# Shaping an antibody interface against the toxin RelE

The target was RelE, the toxin of a bacterial addiction module, and the binder was an antibody Fv.

Target sequence: MKVNFDIELLPEAVDFLEQLEEKAREKIYYNLRKSQFVNELFKKLNDFIWEFRTLHNNKAYRLFAFWDKTAAQKILVITTHGILKKTQKTPTKEIKKAEEIRRLYLEYKLQKNQQT

Starting heavy and light chains: VH: EVQLVESGGGLVQPGGSLRLSCAASGFDFFLYHMNWVRQAPGKGLEWVGEIKSFLKKGTTHYAESVKGRFTISRDDSKNSLYLQMNSLKTEDTAVYYCARNEYRSPRRLNSPGGFDPWGQGTTVTVSS VL: DIVMTQTPLSLSVTPGQPASISCKSSQSLGRSGGRTYLNWVLQKPGQSPQRLIYEASNRDSGVPDRFSGSGSGTDFTLKISRVEAEDVGVYYCMQGTRRPTFGQGTKLEIK

Backbone model:
Amino acid sequence: MKVNFDIELLPEAVDFLEQLEEKAREKIYYNLRKSQFVNELFKKLNDFIWEFRTLHNNKAYRLFAFWDKTAAQKILVITTHGILKKTQKTPTKEIKKAEEIRRLYLEYKLQKNQQT
Amino acid sequence: EVQLVESGGGLVQPGGSLRLSCAASGFDFFLYHMNWVRQAPGKGLEWVGEIKSFLKKGTTHYAESVKGRFTISRDDSKNSLYLQMNSLKTEDTAVYYCARNEYRSPRRLNSPGGFDPWGQGTTVTVSS
Amino acid sequence: DIVMTQTPLSLSVTPGQPASISCKSSQSLGRSGGRTYLNWVLQKPGQSPQRLIYEASNRDSGVPDRFSGSGSGTDFTLKISRVEAEDVGVYYCMQGTRRPTFGQGTKLEIK
């Protein structure tokens, strides 16, 4: 089945998922795959940062992400890191962290392209 | 094609120093944790150390046998991994390999794990 | 450190016959998420190591289906259903659960 975008998990996002209980991790992976086909559970936070949302046993999990459009063909969604939300509002520090990761990621991707 | 190429091996006296390089191509080097592994003549594989990807600010870890003497570094702009070896001992004589760590690889959801690829190796001989 | 113990350390096999290599870890490798950071690595004569099996049982791309890995916890096995001449080399198990460590290696030769 054809997906709308591919998802790439950066190392910190992988570390977060691997520390979770199995059922929570499985549901997060399920929702990530579902988001590739339908526009649910993947919401825009600001100009560049998006989040994947998962609710499991009344715990709200968030994986922060951004779009990588540097490739000429298929669009990638890069997942930066994850949190277990403790409040209704997403902490501003986590959004800023995702923005800094995005900046560094794109800097390296563009630098590599120029050196070719 | 994904490739790692080591260089910088040679003959050195005990107490000396040597710097190894590993040139990466065919993948987004900055996203990966990288490792050094060595193999003494006629012996098995021994992990030397690792350096984490850019998100972990290049945090390093070392085997006890080399801690304090060896330093791993990386230059993501040059797709290069380095091993600085100081205070060399005869037991450091080995072929040194670099390897990409895929256990925590930023790949698609079903990425492989373990070390892949490995370089061809570079030989370090520590002898009087 | 997690100690990896391989048996046998040397194996001489008639072509077409099966081979089995055991790898035992000093601690369980069954971490959360069902991910078992156990690999089998083959070093053919005069070559660098290459990944053969990852996560205990998954063949790497291009690995023939006569190779199979199994096991969990502390006990792992690599089987070759019918040994061929190109299978000669040294087989290592390695774990990446913590600081990476390798088994001693098993040298496979043809009789």

Numbering runs sequentially along each chain, not by an antibody scheme. The site on RelE included a strand, loop and helix from Ile7 to Glu18, a helix bearing Tyr29 and Arg33, and a C-terminal helix presenting Ile101, Leu104, Tyr105, Tyr108 and nearby lysines.

All structures and binding outcomes here were computed, not measured. Each round changed the best design so far, called the baseline, and was compared with it.

## Round 1

Heavy Leu31→Ile was paired with heavy Leu55→Val. The first leucine, in CDR-H1, touched target Tyr105; the second, in CDR-H2, touched target Leu10 and Ile101. The variant was predicted to be a better binder and became the baseline. Those contacts persisted, while heavy Ile31 added target Leu10 and heavy Val55 added target Glu12. Beta-branched side chains may fit this surface more closely, though neither change was tested alone.

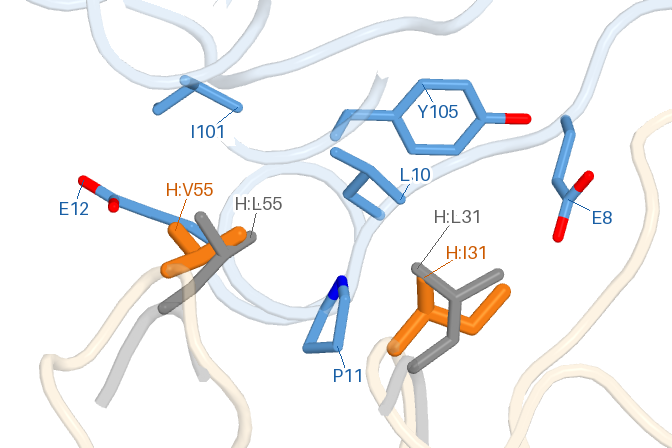
Heavy Leu31→Ile and Leu55→Val, old side chains gray and new ones orange, with target Leu10, Glu12, Ile101 and Tyr105 in blue. In every panel, a dashed line is a polar contact in that particular model; only those that persist from model to model count as bonds in the text.

## Round 2

Heavy Leu109→Gly altered a CDR-H3 residue lying against target Tyr29 and Arg33, and light Gly33→Asn a CDR-L1 residue grazing target Glu21 and Glu22. The binder showed a loss of predicted affinity, so the baseline stood. Light Asn33 hydrogen-bonded to target Glu18 and Arg25, but heavy Gly109 had no lasting contact. The lost hydrophobic packing probably outweighed the polar gains.

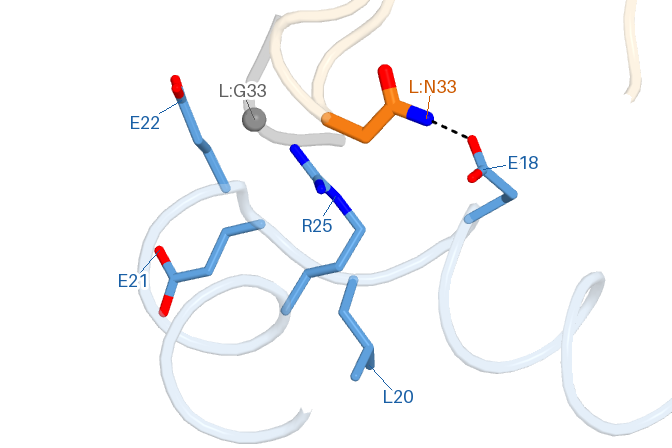
Light Gly33→Asn with target Glu18, Glu21, Glu22 and Arg25.

## Round 3

Heavy Phe30→Lys came with heavy Pro106→Tyr. The phenylalanine rested on target Tyr105, Tyr108 and Lys109; the proline met target Ile7 and made a backbone hydrogen bond to target Arg33. With both installed, the binder was predicted to be far inferior and was dropped. It could not be placed reliably, so its contacts offered no explanation.

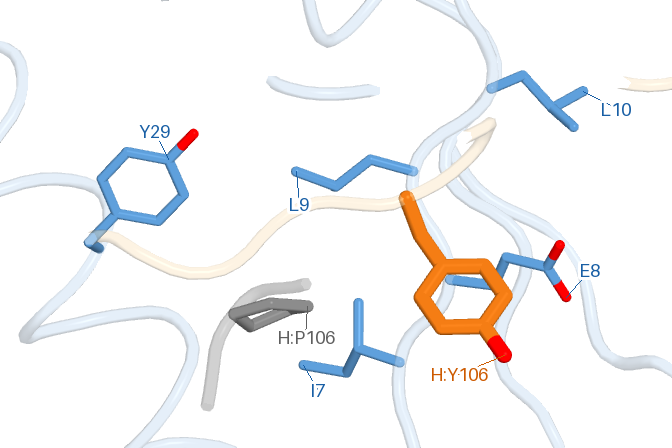
Heavy Pro106→Tyr, laid onto the earlier design's pose, with target Ile7, Leu9 and Tyr29.

## Round 4

Heavy Asp28→His replaced a residue salt-bridged to target Lys109 and Lys112, while heavy Phe54→Trp enlarged a ring seated against target Ile101, Leu104, Tyr105 and Tyr108. The computed result was a large loss in affinity, and neither change was kept. No trustworthy complex emerged. Removing the negative charge, crowding the helix, or both could have been responsible.

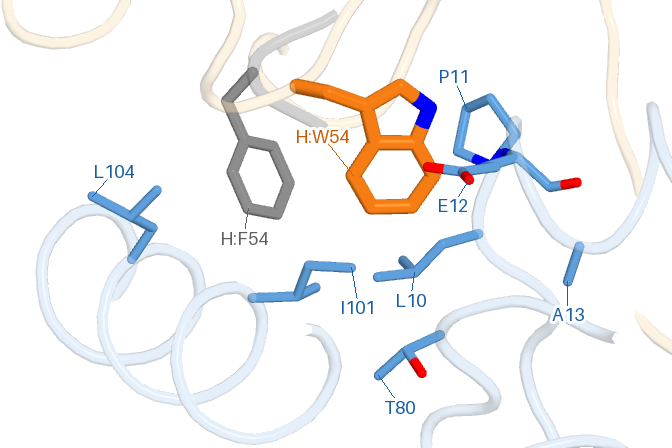
Heavy Phe54→Trp with target Leu10, Ile101 and Leu104.

## Round 5

Heavy Leu109→Phe and Asn110→Gly changed neighbors in CDR-H3. The leucine touched target Tyr29 and Arg33, and the asparagine had no stable partner in the baseline. The modelled binder held the target more tightly, and both changes were carried forward.

Heavy Phe109 spread across target Ile7, Leu9, Tyr29, Leu32 and Arg33, heavy Gly110 brushed target Val14 and Tyr29, and heavy Arg104 gained a salt bridge to target Glu8. The ring plausibly filled the largely hydrophobic patch between strand and helix, with glycine helping the loop to settle.

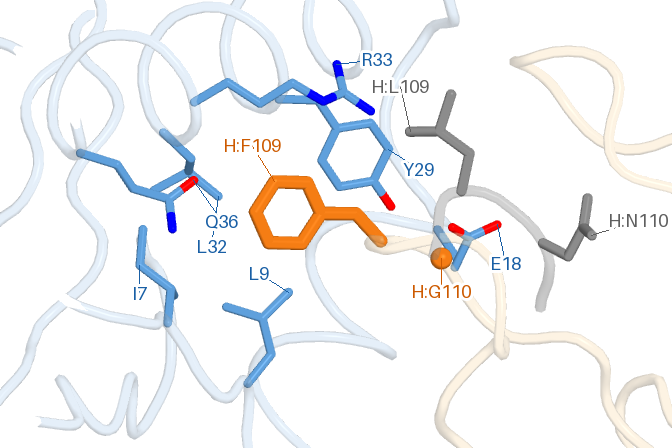
Heavy Leu109→Phe and Asn110→Gly, the old binder laid onto the new pose, with target Ile7, Leu9, Tyr29, Leu32 and Arg33.

## Round 6

Heavy Arg108→Asp reversed a charge that skimmed target Arg33, and light Tyr37→Phe altered a residue hydrogen-bonded to target Glu18. In the prediction, this binder underperformed the baseline and was set aside. Heavy Asp108 found no regular partner, and light Phe37 merely leaned on target Glu18. A ring without its hydroxyl cannot donate that hydrogen bond, a possible cause of the loss.

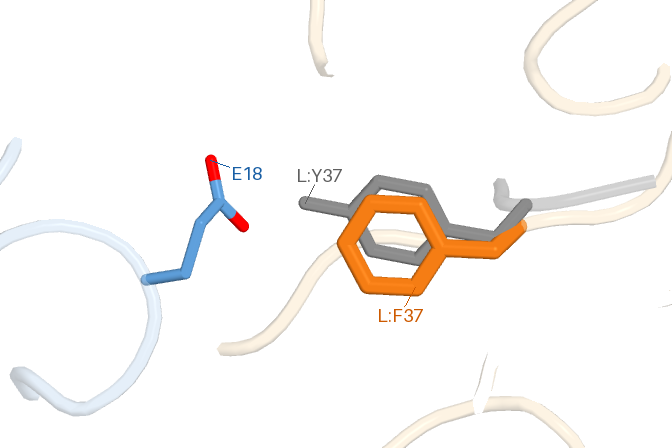
Light Tyr37→Phe with target Glu18.

## Round 7

Light Tyr37→Phe was next combined with light Arg31→Gly. Both original residues hydrogen-bonded to target Glu18, the arginine to its backbone. The variant was predicted to be a worse binder than the baseline, which remained. Light Gly31 lost touch, and light Phe37 again offered only packing. Rounds 6 and 7 together suggested that this glutamate prefers polar partners, although neither isolated the tyrosine.

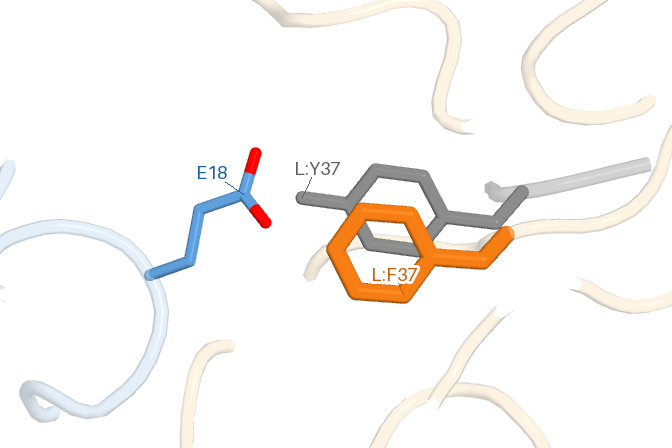
Target Glu18 beside light Tyr37→Phe.

## Round 8

Heavy Phe109→Ile replaced the ring covering the patch around target Leu9 and Tyr29, and heavy Gly110→Thr added a side chain near target Val14. Computed affinity fell, and the pair was discarded. Heavy Ile109 held no lasting contact, heavy Thr110 only grazed target Tyr29, and the salt bridge to target Glu8 disappeared. Adjacent beta-branched residues may have reshaped the loop.

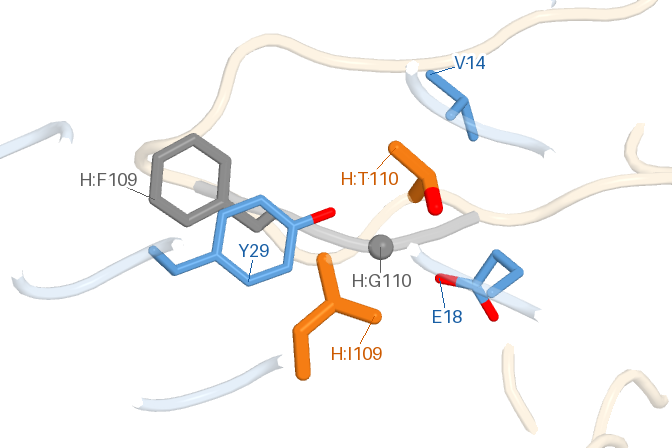
Heavy Phe109→Ile and Gly110→Thr, the old binder laid onto the new pose, with target Val14, Glu18 and Tyr29.

## Round 9

Heavy Phe30→Tyr added a hydroxyl to the ring against target Tyr105, Tyr108 and Lys109, while heavy Gly110→Ile added bulk beside target Val14 and Tyr29. The binder was predicted to be far inferior and was not kept. Its placement was uncertain, so crowding at either position was only a conjecture.

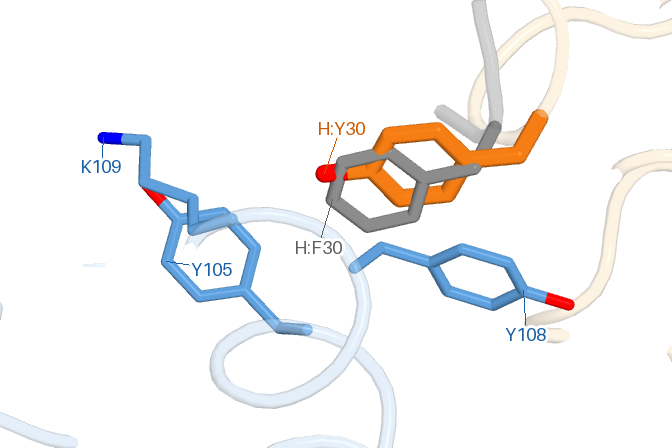
Heavy Phe30→Tyr with target Tyr105, Tyr108 and Lys109.

## Round 10

Heavy Phe30→Val exchanged that same ring for a smaller group, and heavy Val55→Lys put a charge where valine met target Leu10, Glu12 and Ile101. The outcome was a large predicted loss in affinity, leaving the baseline unchanged. There was no dependable structure to interpret, but both changes could have weakened nonpolar packing.

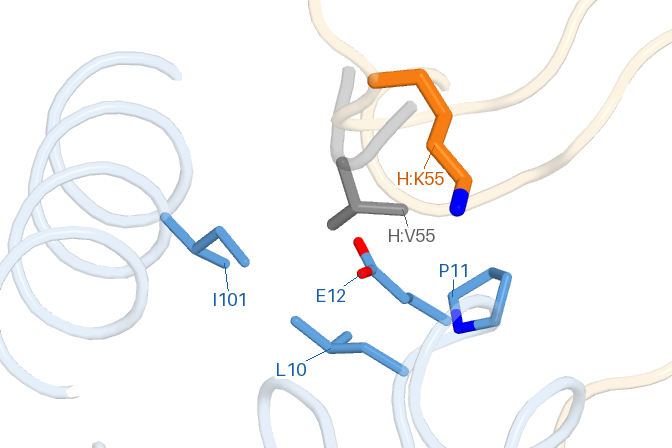
Heavy Val55→Lys with target Leu10, Glu12 and Ile101.

## Round 11

Heavy Ser111→Leu in CDR-H3 and light Arg98→His in CDR-L3 changed residues with no consistent target contact. The binder was expected to hold the target more loosely and was dropped. Heavy Leu111 reached target Glu18, while light His98 stayed unengaged. Heavy Arg107 gained a salt bridge to target Asp6 as heavy Arg104 lost its bridge to target Glu8. This trade did not clearly explain the result.

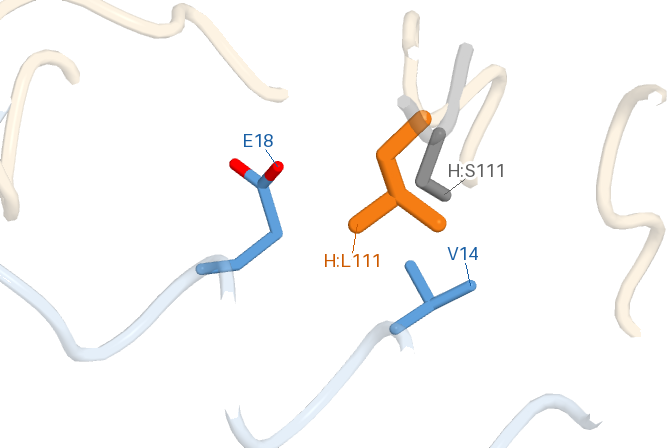
Heavy Ser111→Leu with target Val14 and Glu18.

## Round 12

Heavy Phe54→Met replaced the ring on target Ile101, Leu104 and Tyr105, alongside light Arg98→Gln at a position without steady contacts. The modelled binder underperformed the baseline by a wide margin and was rejected. Neither new residue engaged the target, and heavy Val55 lost target Leu10 and Glu12. The rigid ring may have been positioning CDR-H2 in a way flexible methionine could not.

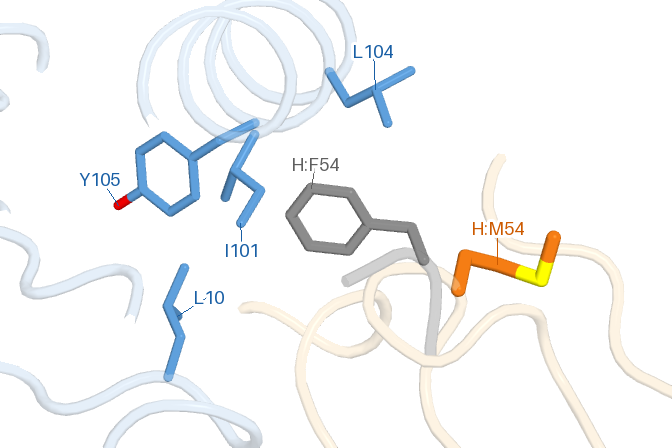
Heavy Phe54→Met with target Leu10, Ile101, Leu104 and Tyr105.

## Round 13

Heavy Val55→Tyr enlarged the residue touching target Leu10, Glu12 and Ile101, and heavy Ser111→Met lengthened an unengaged one. The variant was predicted to be a worse binder, so the baseline stayed. Heavy Tyr55 met target Pro11 and hydrogen-bonded to the backbone of target Glu12; heavy Met111 lay against target Val14, Leu17, Glu18 and Tyr29. These additions perhaps failed to repay the packing lost at target Leu10 and Ile101.

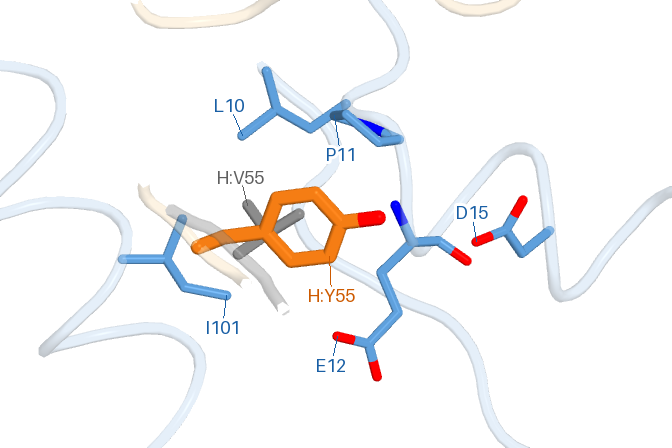
Heavy Val55→Tyr with target Leu10, Pro11, Glu12 and Ile101.

## Round 14

Heavy Phe54→His made the ring facing target Ile101, Leu104 and Tyr105 more polar, and light Gly33→Arg added a charge near target Glu22 and Arg25. Predicted affinity dropped steeply, and both changes were discarded. No binding arrangement was reliable, though histidine would plausibly suit that hydrophobic face poorly.

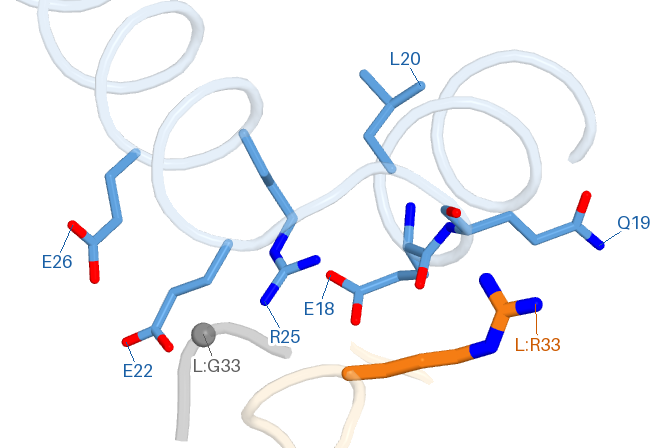
Light Gly33→Arg, laid onto the earlier design's pose, with target Glu18, Glu22 and Arg25.

## Round 15

Heavy Phe54→Trp, facing the same helix, was paired with heavy Arg108→Thr, where arginine lightly touched target Arg33. The binder proved far inferior in the calculation and was not retained. Its position again could not be resolved. Tryptophan had now fared badly with different partners, hinting that it was too large here.

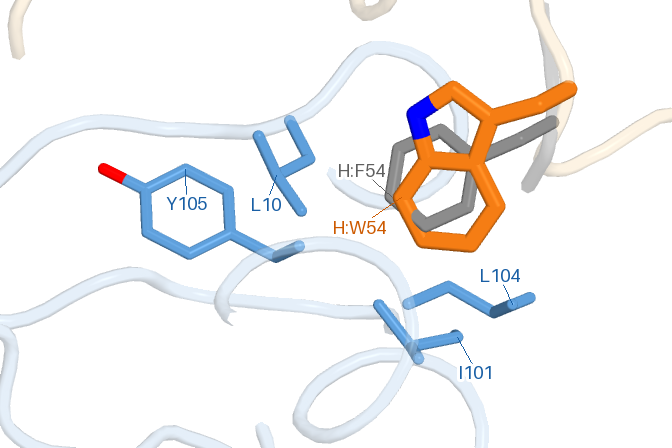
Heavy Phe54→Trp with target Ile101, Leu104 and Tyr105.

## Round 16

Heavy Ser53→Asn changed a CDR-H2 residue grazing target Pro11, and heavy Ser111→Arg one without a stable partner. The result was a large gain in predicted affinity, and the variant became the baseline.

Heavy Asn53 still only grazed target Pro11, and heavy Arg111 just reached target Val14. Contact with target Leu10 passed from heavy Val55 to heavy Phe54. These small shifts did not explain so large a gain. Attraction between the arginine and target Glu18 was conceivable, but no salt bridge appeared and neither change was isolated.

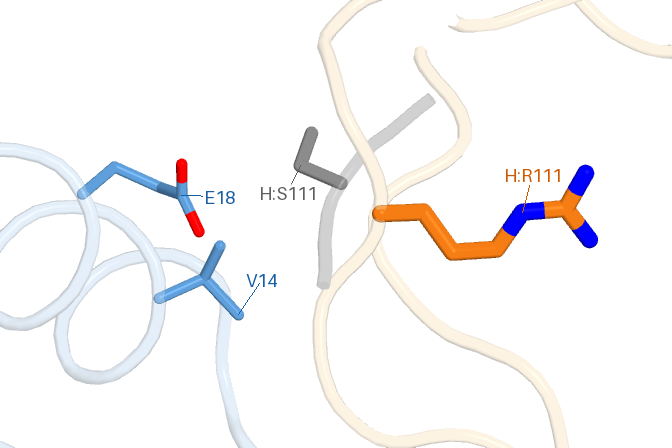
Heavy Ser111→Arg with target Val14 and Glu18.

## Round 17

Heavy Phe30→Ser replaced the ring on target Tyr105, Tyr108 and Lys109, and light Gly34→Arg changed an unengaged CDR-L1 residue. The binder was predicted to hold the target far more loosely and was dropped. Heavy Ser30 retained only target Tyr108, light Arg34 skimmed target Glu18, Gln19 and Arg25, and light Arg35 lost its packing against target Arg25. Losing aromatic packing along the helix probably contributed.

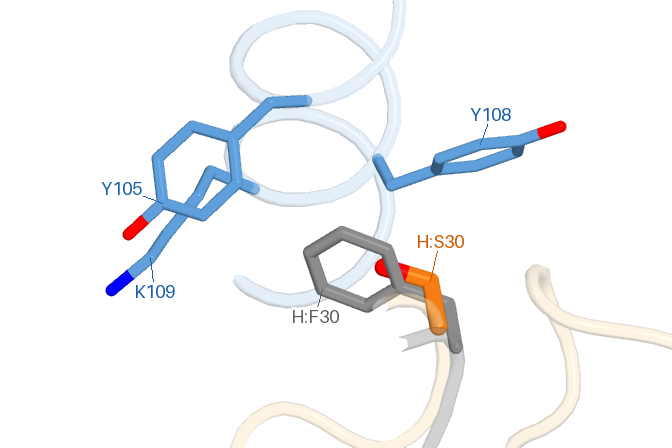
Heavy Phe30→Ser with target Tyr105, Tyr108 and Lys109.

## The resulting design

The best design came from round 16 and was predicted to bind far better than the start. It carried heavy Leu31→Ile, Ser53→Asn, Leu55→Val, Leu109→Phe, Asn110→Gly and Ser111→Arg, with the light chain unchanged.

Final sequences: VH: EVQLVESGGGLVQPGGSLRLSCAASGFDFFIYHMNWVRQAPGKGLEWVGEIKNFVKKGTTHYAESVKGRFTISRDDSKNSLYLQMNSLKTEDTAVYYCARNEYRSPRRFGRPGGFDPWGQGTTVTVSS VL: DIVMTQTPLSLSVTPGQPASISCKSSQSLGRSGGRTYLNWVLQKPGQSPQRLIYEASNRDSGVPDRFSGSGSGTDFTLKISRVEAEDVGVYYCMQGTRRPTFGQGTKLEIK

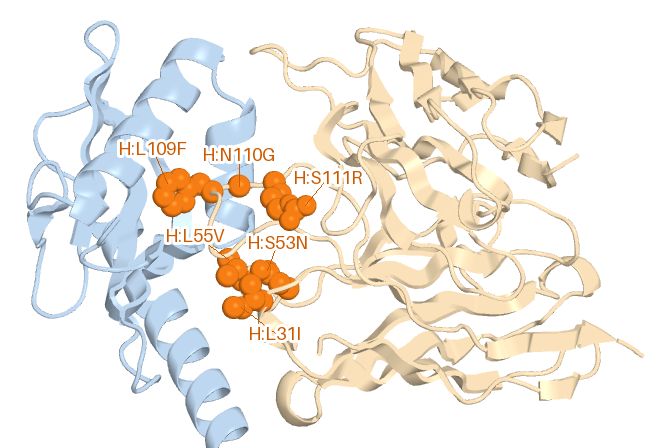
The whole final complex, target pale blue and binder pale orange, with side chains that differ from the start as orange spheres.

## What RelE wants from a binder

The predictions favored phenylalanine at heavy 30 and heavy 54, against the target's C-terminal helix, and at heavy 109, on the patch around target Leu9, Tyr29 and Leu32. Beside these rings they favored compact residues: heavy Ile31, Val55 and Gly110.

Polar contacts completed the modelled interface. Heavy Asp28 paired with target Lys109 and Lys112, heavy Arg104 with target Glu8, and light Arg35 and Tyr37 with target Glu18. Heavy Asn53 and Arg111 were strongly favored as a pair, for reasons that remained unclear.

The predictions argued against replacing those phenylalanines, even with other aromatics at heavy 30 or 54. They also disfavored variants with lysine or tyrosine at heavy 55, branched residues at heavy 110, hydrophobic residues at heavy 111, or no hydroxyl at light 37. Because every change came with a partner, each of these single-position preferences remains an inference.